Client: The target is a DUF1476 domain-containing protein from Polymorphobacter.

Target sequence: MTTFDEREAGFEAKFTHDADVEFRIVARANKLLGTWAAGKLGMTPEASEDYARTVVHAEFEKAGHQGVFDKIFSDLAVRGIGISAADVRAAMDATQAEARHQIMDVA

Starting nanobody: QVQLVESGGGLVQAGGSLRLSCAASGIDIIISIMAWYRQDPGKQRALVARIYTEDRTKYDDSVKGRFTISRDNAKNTVHLQMNSLKPEDTAVYYCNADDLFREPEYWGQGTQVTVSS

Modelled complex:
């Protein structure tokens, strides 16, 4: 039998020992964040899903929260939405926490 | 509709090479964890190789140094380069996509690899 030989070291508990779980949390967080931003932009449900996908894509293509922040802040600013940088960062923190809750508590 | 189509399997002599391809449609492999699994008769599918969204890879110990997983984002396609093939590599190989956006897991139909002595 061929098995995936991976071990998490250090403090990572049994619930977060797999790198796959962290990618799922990151993806869920960015999906929630994109939905939040689409709401501020007044998008239809279909457009909101497409927008959220672009936010998730940006996270993984550019490998970082800063790229996502820049995208969200710029998109809101271009449409004249009065959302501060602090508001965007607070939304990022809140959606990260919610995504972790949704994935870890269901598991 | 998500579809994963494997190709590149076949019969090869020991020591030879094959390149498997998995063409994906209906999903974005950039936001997916892609993998190759193998299945032996009467057994569960076992991970062979995985490629994460950041191109980080992981391999089963039995294939390290011989197999390479890679992806072509422009073609939305994942490959498994199989070198120095051994008879014990004989199996049905499946493409697997773990779509991080929509969350269901997807499987291809499988491609047979047969390595003769």

Consultant: All structures and outcomes here come from computation, with none measured by experiment.

Client: The first trial is S32N, numbering sequentially along each chain. The binder's Ser32, in CDR1, has no steady target contact. Predicted gain, loss or no change?

Consultant: A large loss, with no reliable pose. Contacts don't explain it; perhaps the loop needs a small residue here. We keep the starting design as the parent, the best so far.

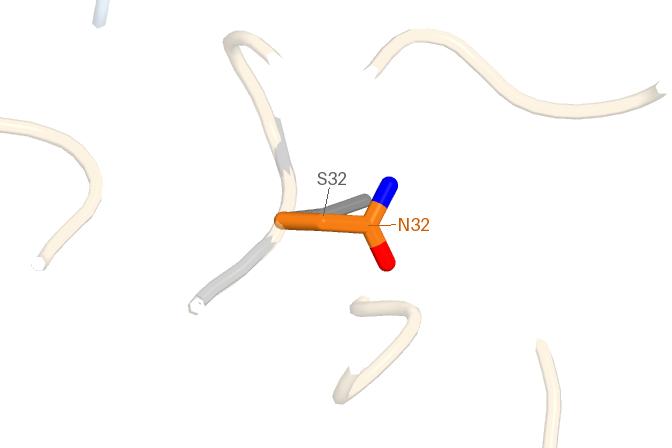
S32N overlaid on the parent's pose, with the old side chain gray and the new one orange; target residues, blue in these close-ups, are too distant to appear. These views use one predicted model apiece and draw its polar contacts as dashes; some don't hold up in repeat predictions, and the text doesn't count them.

Client: In CDR3, Phe101 lies against target Lys31, Glu49, Ala52, Arg53 and Val56, and makes a backbone hydrogen bond to Lys31. Would you label F101H a predicted gain, loss or neutral?

Consultant: A large loss, so Phe101 stays. No convincing complex emerges. Smaller, more polar histidine probably suits this patch of hydrocarbon side-chain surfaces poorly.

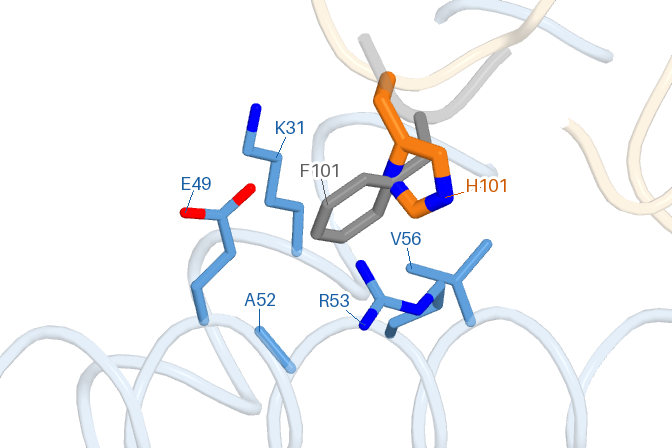
F101H overlaid on the parent's pose, beside target Lys31, Glu49, Ala52, Arg53 and Val56.

Client: CDR1's Ile33 only grazes target Asp20 and Phe23. Following I33Y, how does modelled binding compare with the parent's?

Consultant: It is better, and we keep the mutation. Tyr33 rests against Asp20 and hydrogen-bonds to it. That longer reach probably outweighs the contacts that binder Ile31 and Tyr52 lose as the pose shifts.

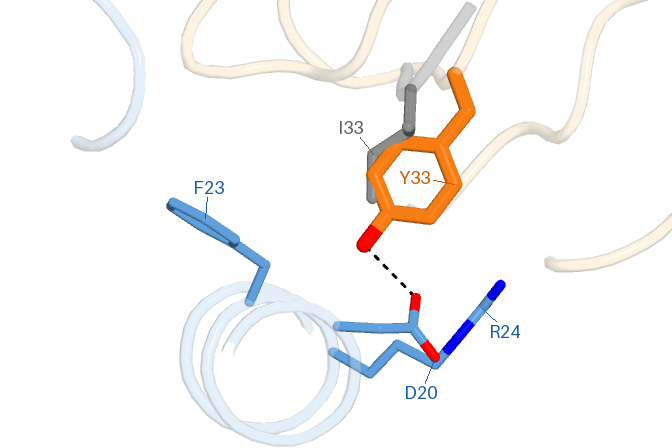
I33Y with target Asp20, Phe23 and Arg24.

Client: Binder Ile31 touches target Val56 and Phe60, and CDR2's Thr53 also touches Phe60. What happens to predicted affinity with I31T and T53N together?

Consultant: It falls sharply, leaving the pose uncertain, so both are dropped. Added polarity may suit this hydrophobic patch badly, but neither mutation can be singled out.

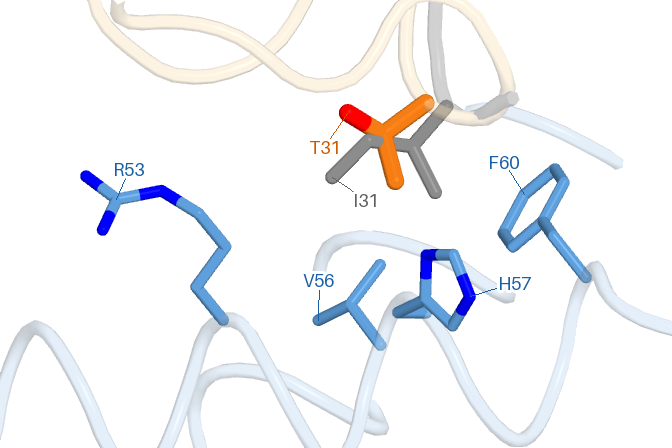
I31T overlaid on the parent's pose, near target Val56, His57 and Phe60.

Client: Binder Arg56, in CDR2, brushes target Phe15, Thr16 and Ala19. Is R56T a computed gain, loss or no change?

Consultant: A gain, giving a new parent. Thr56 makes no lasting contact, but binder Tyr33 and Tyr52 now meet target Phe23, and Tyr33 hydrogen-bonds to the backbone of target Asp20. Removing a long side chain at the edge may let these rings settle.

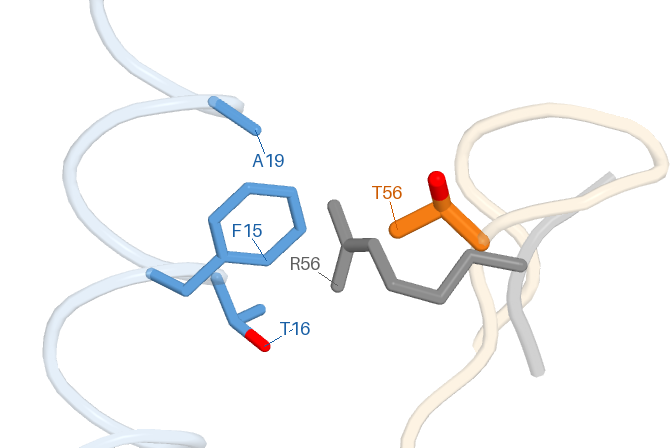
R56T with target Phe15, Thr16 and Ala19.

Client: Binder Ile31 still sits against target Val56 and Phe60. How would you label the predicted effect of I31Y?

Consultant: A large loss, with no dependable pose, so Ile31 stays. Tyrosine may be too bulky. Together with the threonine variant, this suggests a preference for a medium-sized hydrophobic side chain.

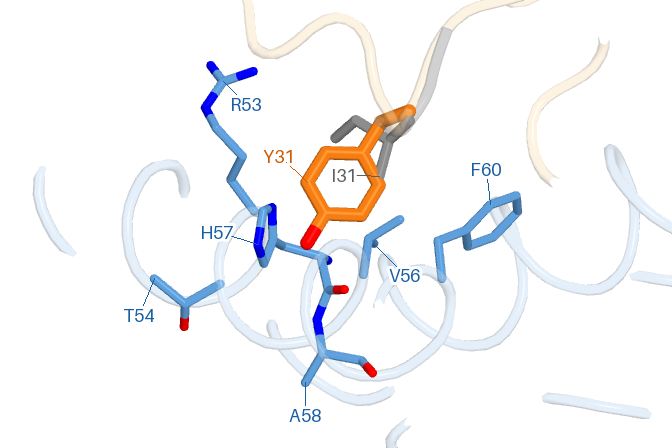
I31Y overlaid on the parent's pose, near target Arg53, Val56, His57 and Phe60.

Client: Binder Thr53 now contacts target Phe23. After T53P, how does predicted binding compare?

Consultant: It is comparable, and the parent stands. Pro53 touches both Phe23 and target Phe60. Binder Tyr52 gains a hydrogen bond to target Asp20 while Tyr33 loses one, so the changes may cancel.

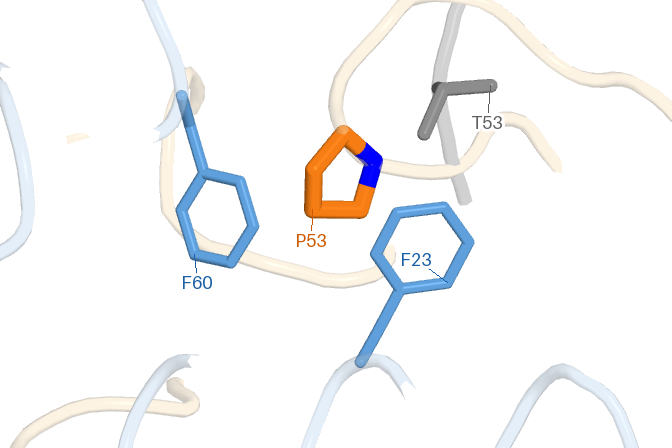
T53P with target Phe23 and Phe60.

Client: CDR2's Tyr52 rests on target Thr16, Asp20 and Phe23. What does Y52R do to expected affinity?

Consultant: It falls, so tyrosine stays. Arg52 keeps only Phe23, and binder Tyr33 loses its bond to the Asp20 backbone. A new salt bridge from binder Arg50 to Asp20 apparently cannot make up for the ring's packing.

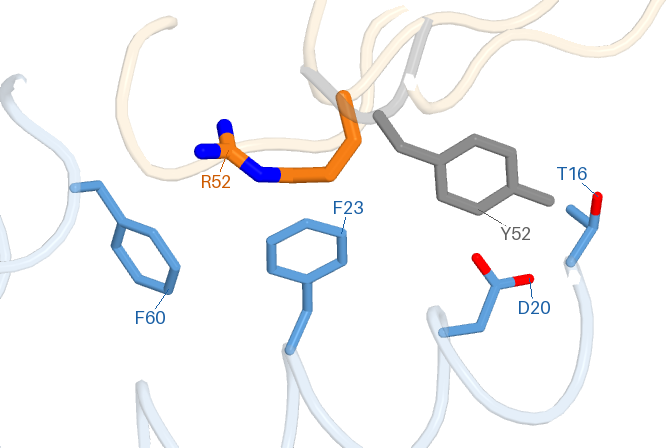
Y52R with target Thr16, Asp20 and Phe23.

Client: This trial combines T53P with P104E. Binder Thr53 touches target Phe23, while CDR3's Pro104 has no regular contact. Predicted gain, loss or no change?

Consultant: A gain, and both carry forward. Pro53 again spans target Phe23 and Phe60. Since T53P alone was neutral, P104E seems to make the difference, at least alongside it. Contacts don't show why: Glu104 has no steady partner, and binder Arg102 even loses its salt bridge to target Glu49.

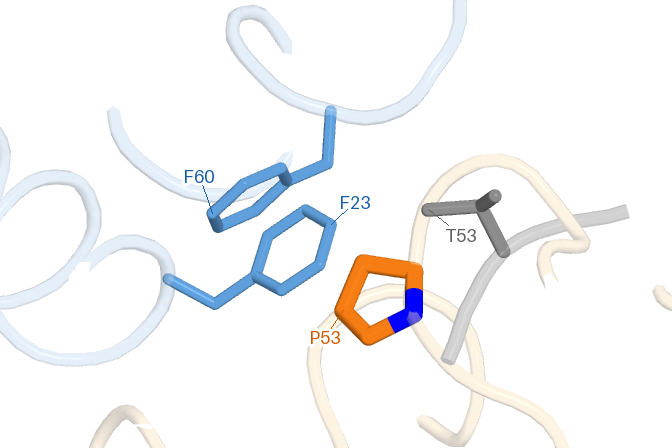
T53P with target Phe23 and Phe60, the old binder overlaid on the new pose.

Client: In CDR3, Asp98 forms a salt bridge with target Arg24, and Leu100 contacts target Phe23, Arg24 and Ala27. Are D98W and L100M together a modelled gain, loss or neutral?

Consultant: A large loss; neither is kept. Trp98 lies on Phe23 and Arg24, and Met100 spreads toward target Val56 and Phe60. But the pose moves, and binder Tyr52 and Glu54 leave Phe23. The missing salt bridge or crowding could be responsible; the mutations aren't separated.

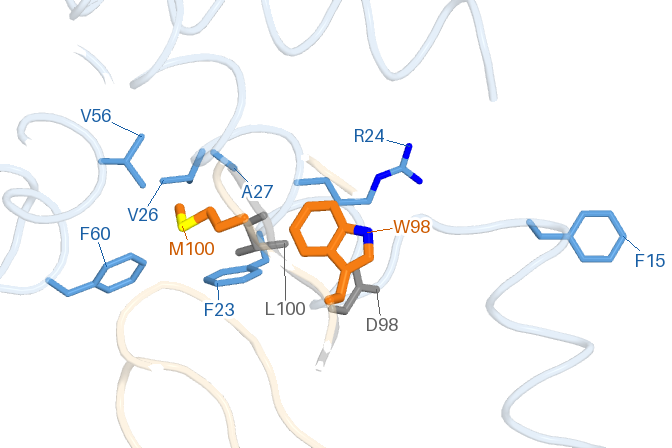
D98W and L100M with target Phe23, Arg24, Ala27, Val56 and Phe60.

Client: CDR1's Ile30 contacts target His57 and Phe60. Binder Tyr52 touches target Phe23 and Asp20, hydrogen-bonding to the latter. With I30N and Y52M, how does computed binding compare?

Consultant: It is much worse, and the parent remains. Asn30 only skims its neighbors, Met52 retains just Phe23, and binder Leu100 loses Phe23. Thinner packing at both sites is a plausible cause, though their shares are unknown.

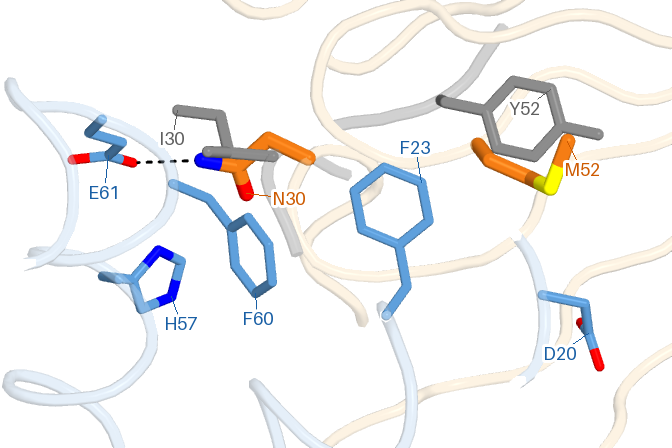
I30N and Y52M with target Asp20, Phe23, His57 and Phe60.

Client: Binder Leu100 nestles against target Phe23, Arg24 and Ala27. What happens to predicted affinity with L100Q?

Consultant: It drops steeply, so leucine stays. The pose shifts, and Gln100 scarcely reaches Arg24 and Ala27. A polar amide is probably a poor substitute for leucine's compact, branched hydrocarbon.

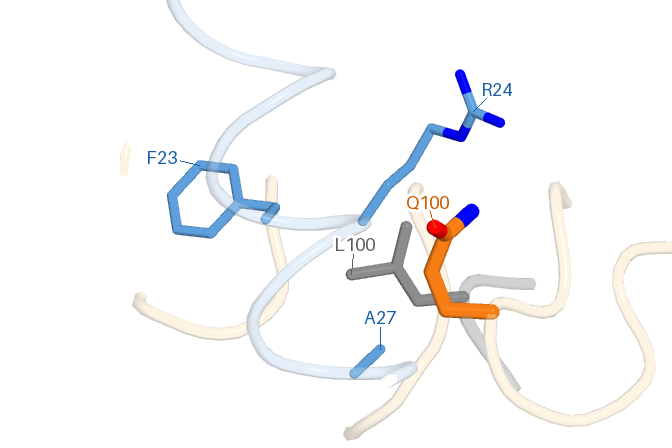
L100Q with target Phe23, Arg24 and Ala27.

Client: Binder Tyr33 covers target Asp20, Phe23 and Arg24 and bonds to the Asp20 backbone; binder Pro53 touches target Phe23 and Phe60. Do the reversions Y33I and P53T predict gain, loss or no change?

Consultant: No real change, and we keep the parent. In a shifted pose, Ile33 just grazes Asp20 and Arg24, and Thr53 touches only Phe23. The reduced contacts don't explain the tie. Tyrosine's earlier advantage may depend on the surrounding sequence.

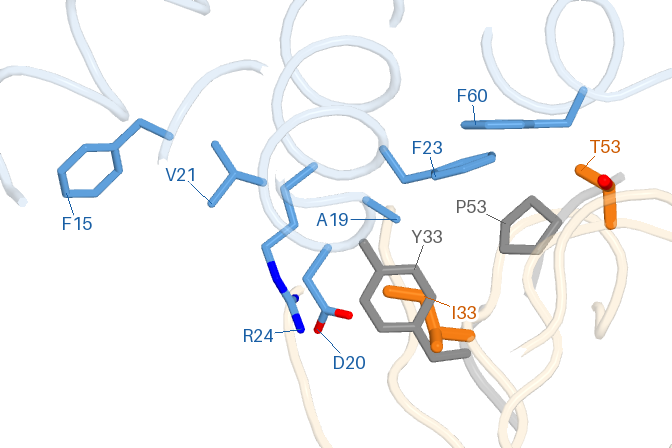
Y33I and P53T with target Asp20, Phe23, Arg24 and Phe60.

Client: Binder Ile30 lies on target His57 and Phe60, and Tyr33 has those same contacts around target Asp20. What is the predicted label for I30F plus Y33W?

Consultant: A loss, so both are dropped. Phe30 adds target Glu61, while Trp33 packs like tyrosine but lacks its hydrogen bond. The pose moves, parting binder Ile31 from Phe60 and Leu100 from target Arg24. Either larger side chain could be displacing the binder.

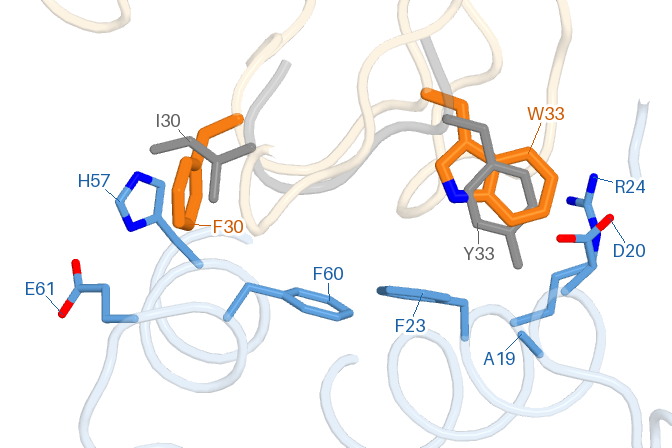
I30F and Y33W with target Asp20, Phe23, Arg24, His57, Phe60 and Glu61.

Client: Binder Tyr52 hydrogen-bonds to target Asp20 and packs against it and target Phe23. Following Y52F, how does modelled binding compare?

Consultant: It is about equal, so the parent stands. Phe52 keeps Phe23, and as the pose adjusts, binder Tyr33 gains a hydrogen bond to Asp20. Considering the arginine and methionine variants, the ring seems more important than its hydroxyl.

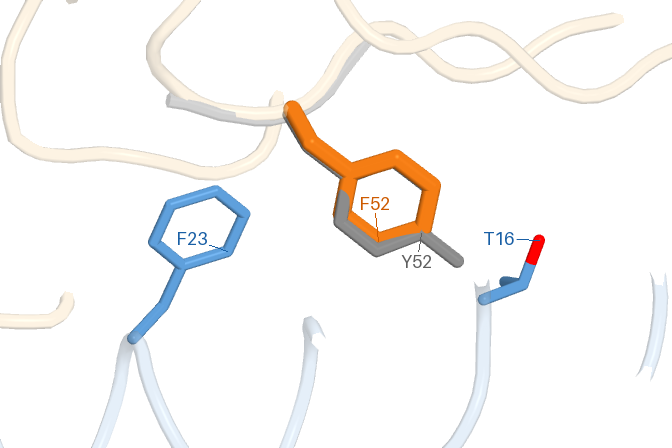
Y52F with target Thr16 and Phe23, the old binder overlaid on the new pose.

Client: CDR2's Arg50 has no persistent target contact. What does R50F do to expected affinity?

Consultant: It falls, and arginine stays. Phe50 has no steady contact either, so the effect is probably indirect. The pose shifts: binder Asp28 gains a salt bridge to target Arg53, but Leu100 loses target Phe23 and Ala27, and Tyr33 loses target Arg24.

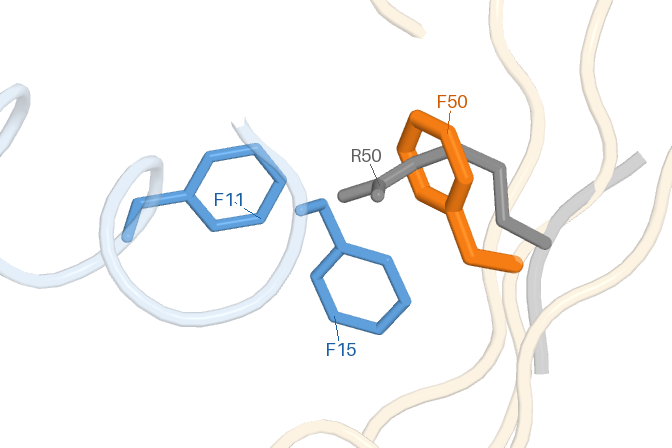
R50F with target Phe11 and Phe15.

Client: Which design is best overall?

Consultant: The one carrying I33Y, T53P, R56T and P104E. It is predicted to bind far better than the start, with a confidently modelled interface.

Final sequence: QVQLVESGGGLVQAGGSLRLSCAASGIDIIISYMAWYRQDPGKQRALVARIYPEDTTKYDDSVKGRFTISRDNAKNTVHLQMNSLKPEDTAVYYCNADDLFREEEYWGQGTQVTVSS

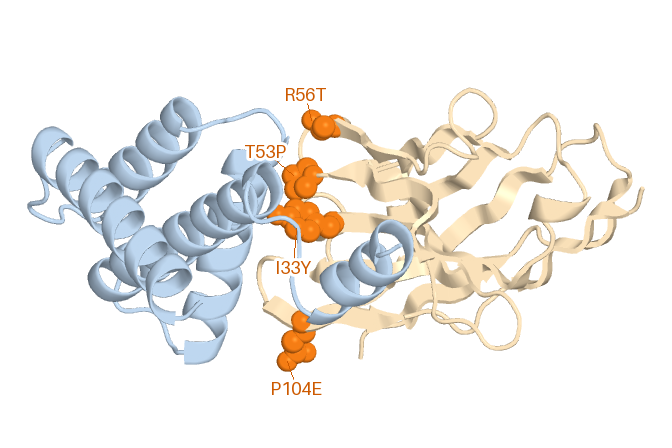
The final complex, target pale blue and binder pale orange, with side chains that differ from the start as orange spheres.

Client: What does this target want from a binder?

Consultant: The predictions favor close hydrophobic packing on its helices. Binder Ile30 and Ile31 cover target His57 and Phe60, Leu100 fits against target Phe23, Arg24 and Ala27, and Phe101 lies between target Lys31 and Val56. Near target Asp20 and Phe23, they favor an aromatic ring at binder position 52. Tyrosine suits binder position 33, though its benefit depends on context, and proline or threonine serves at 53.

Polar contacts complete the modelled interface: binder Asp98 with target Arg24, Glu103 with target Arg28, and Asp28 with target His57, although none was tested alone. Away from direct contact, the predictions favor the binder's Ser32, Arg50, Thr56 and, alongside Pro53, Glu104.

They argue against polar replacements at binder positions 100 and 101, a bulky ring at 31, and giving up the ring at 52. Extra contacts are a poor bargain when the new side chains shift the binder and loosen its existing packing.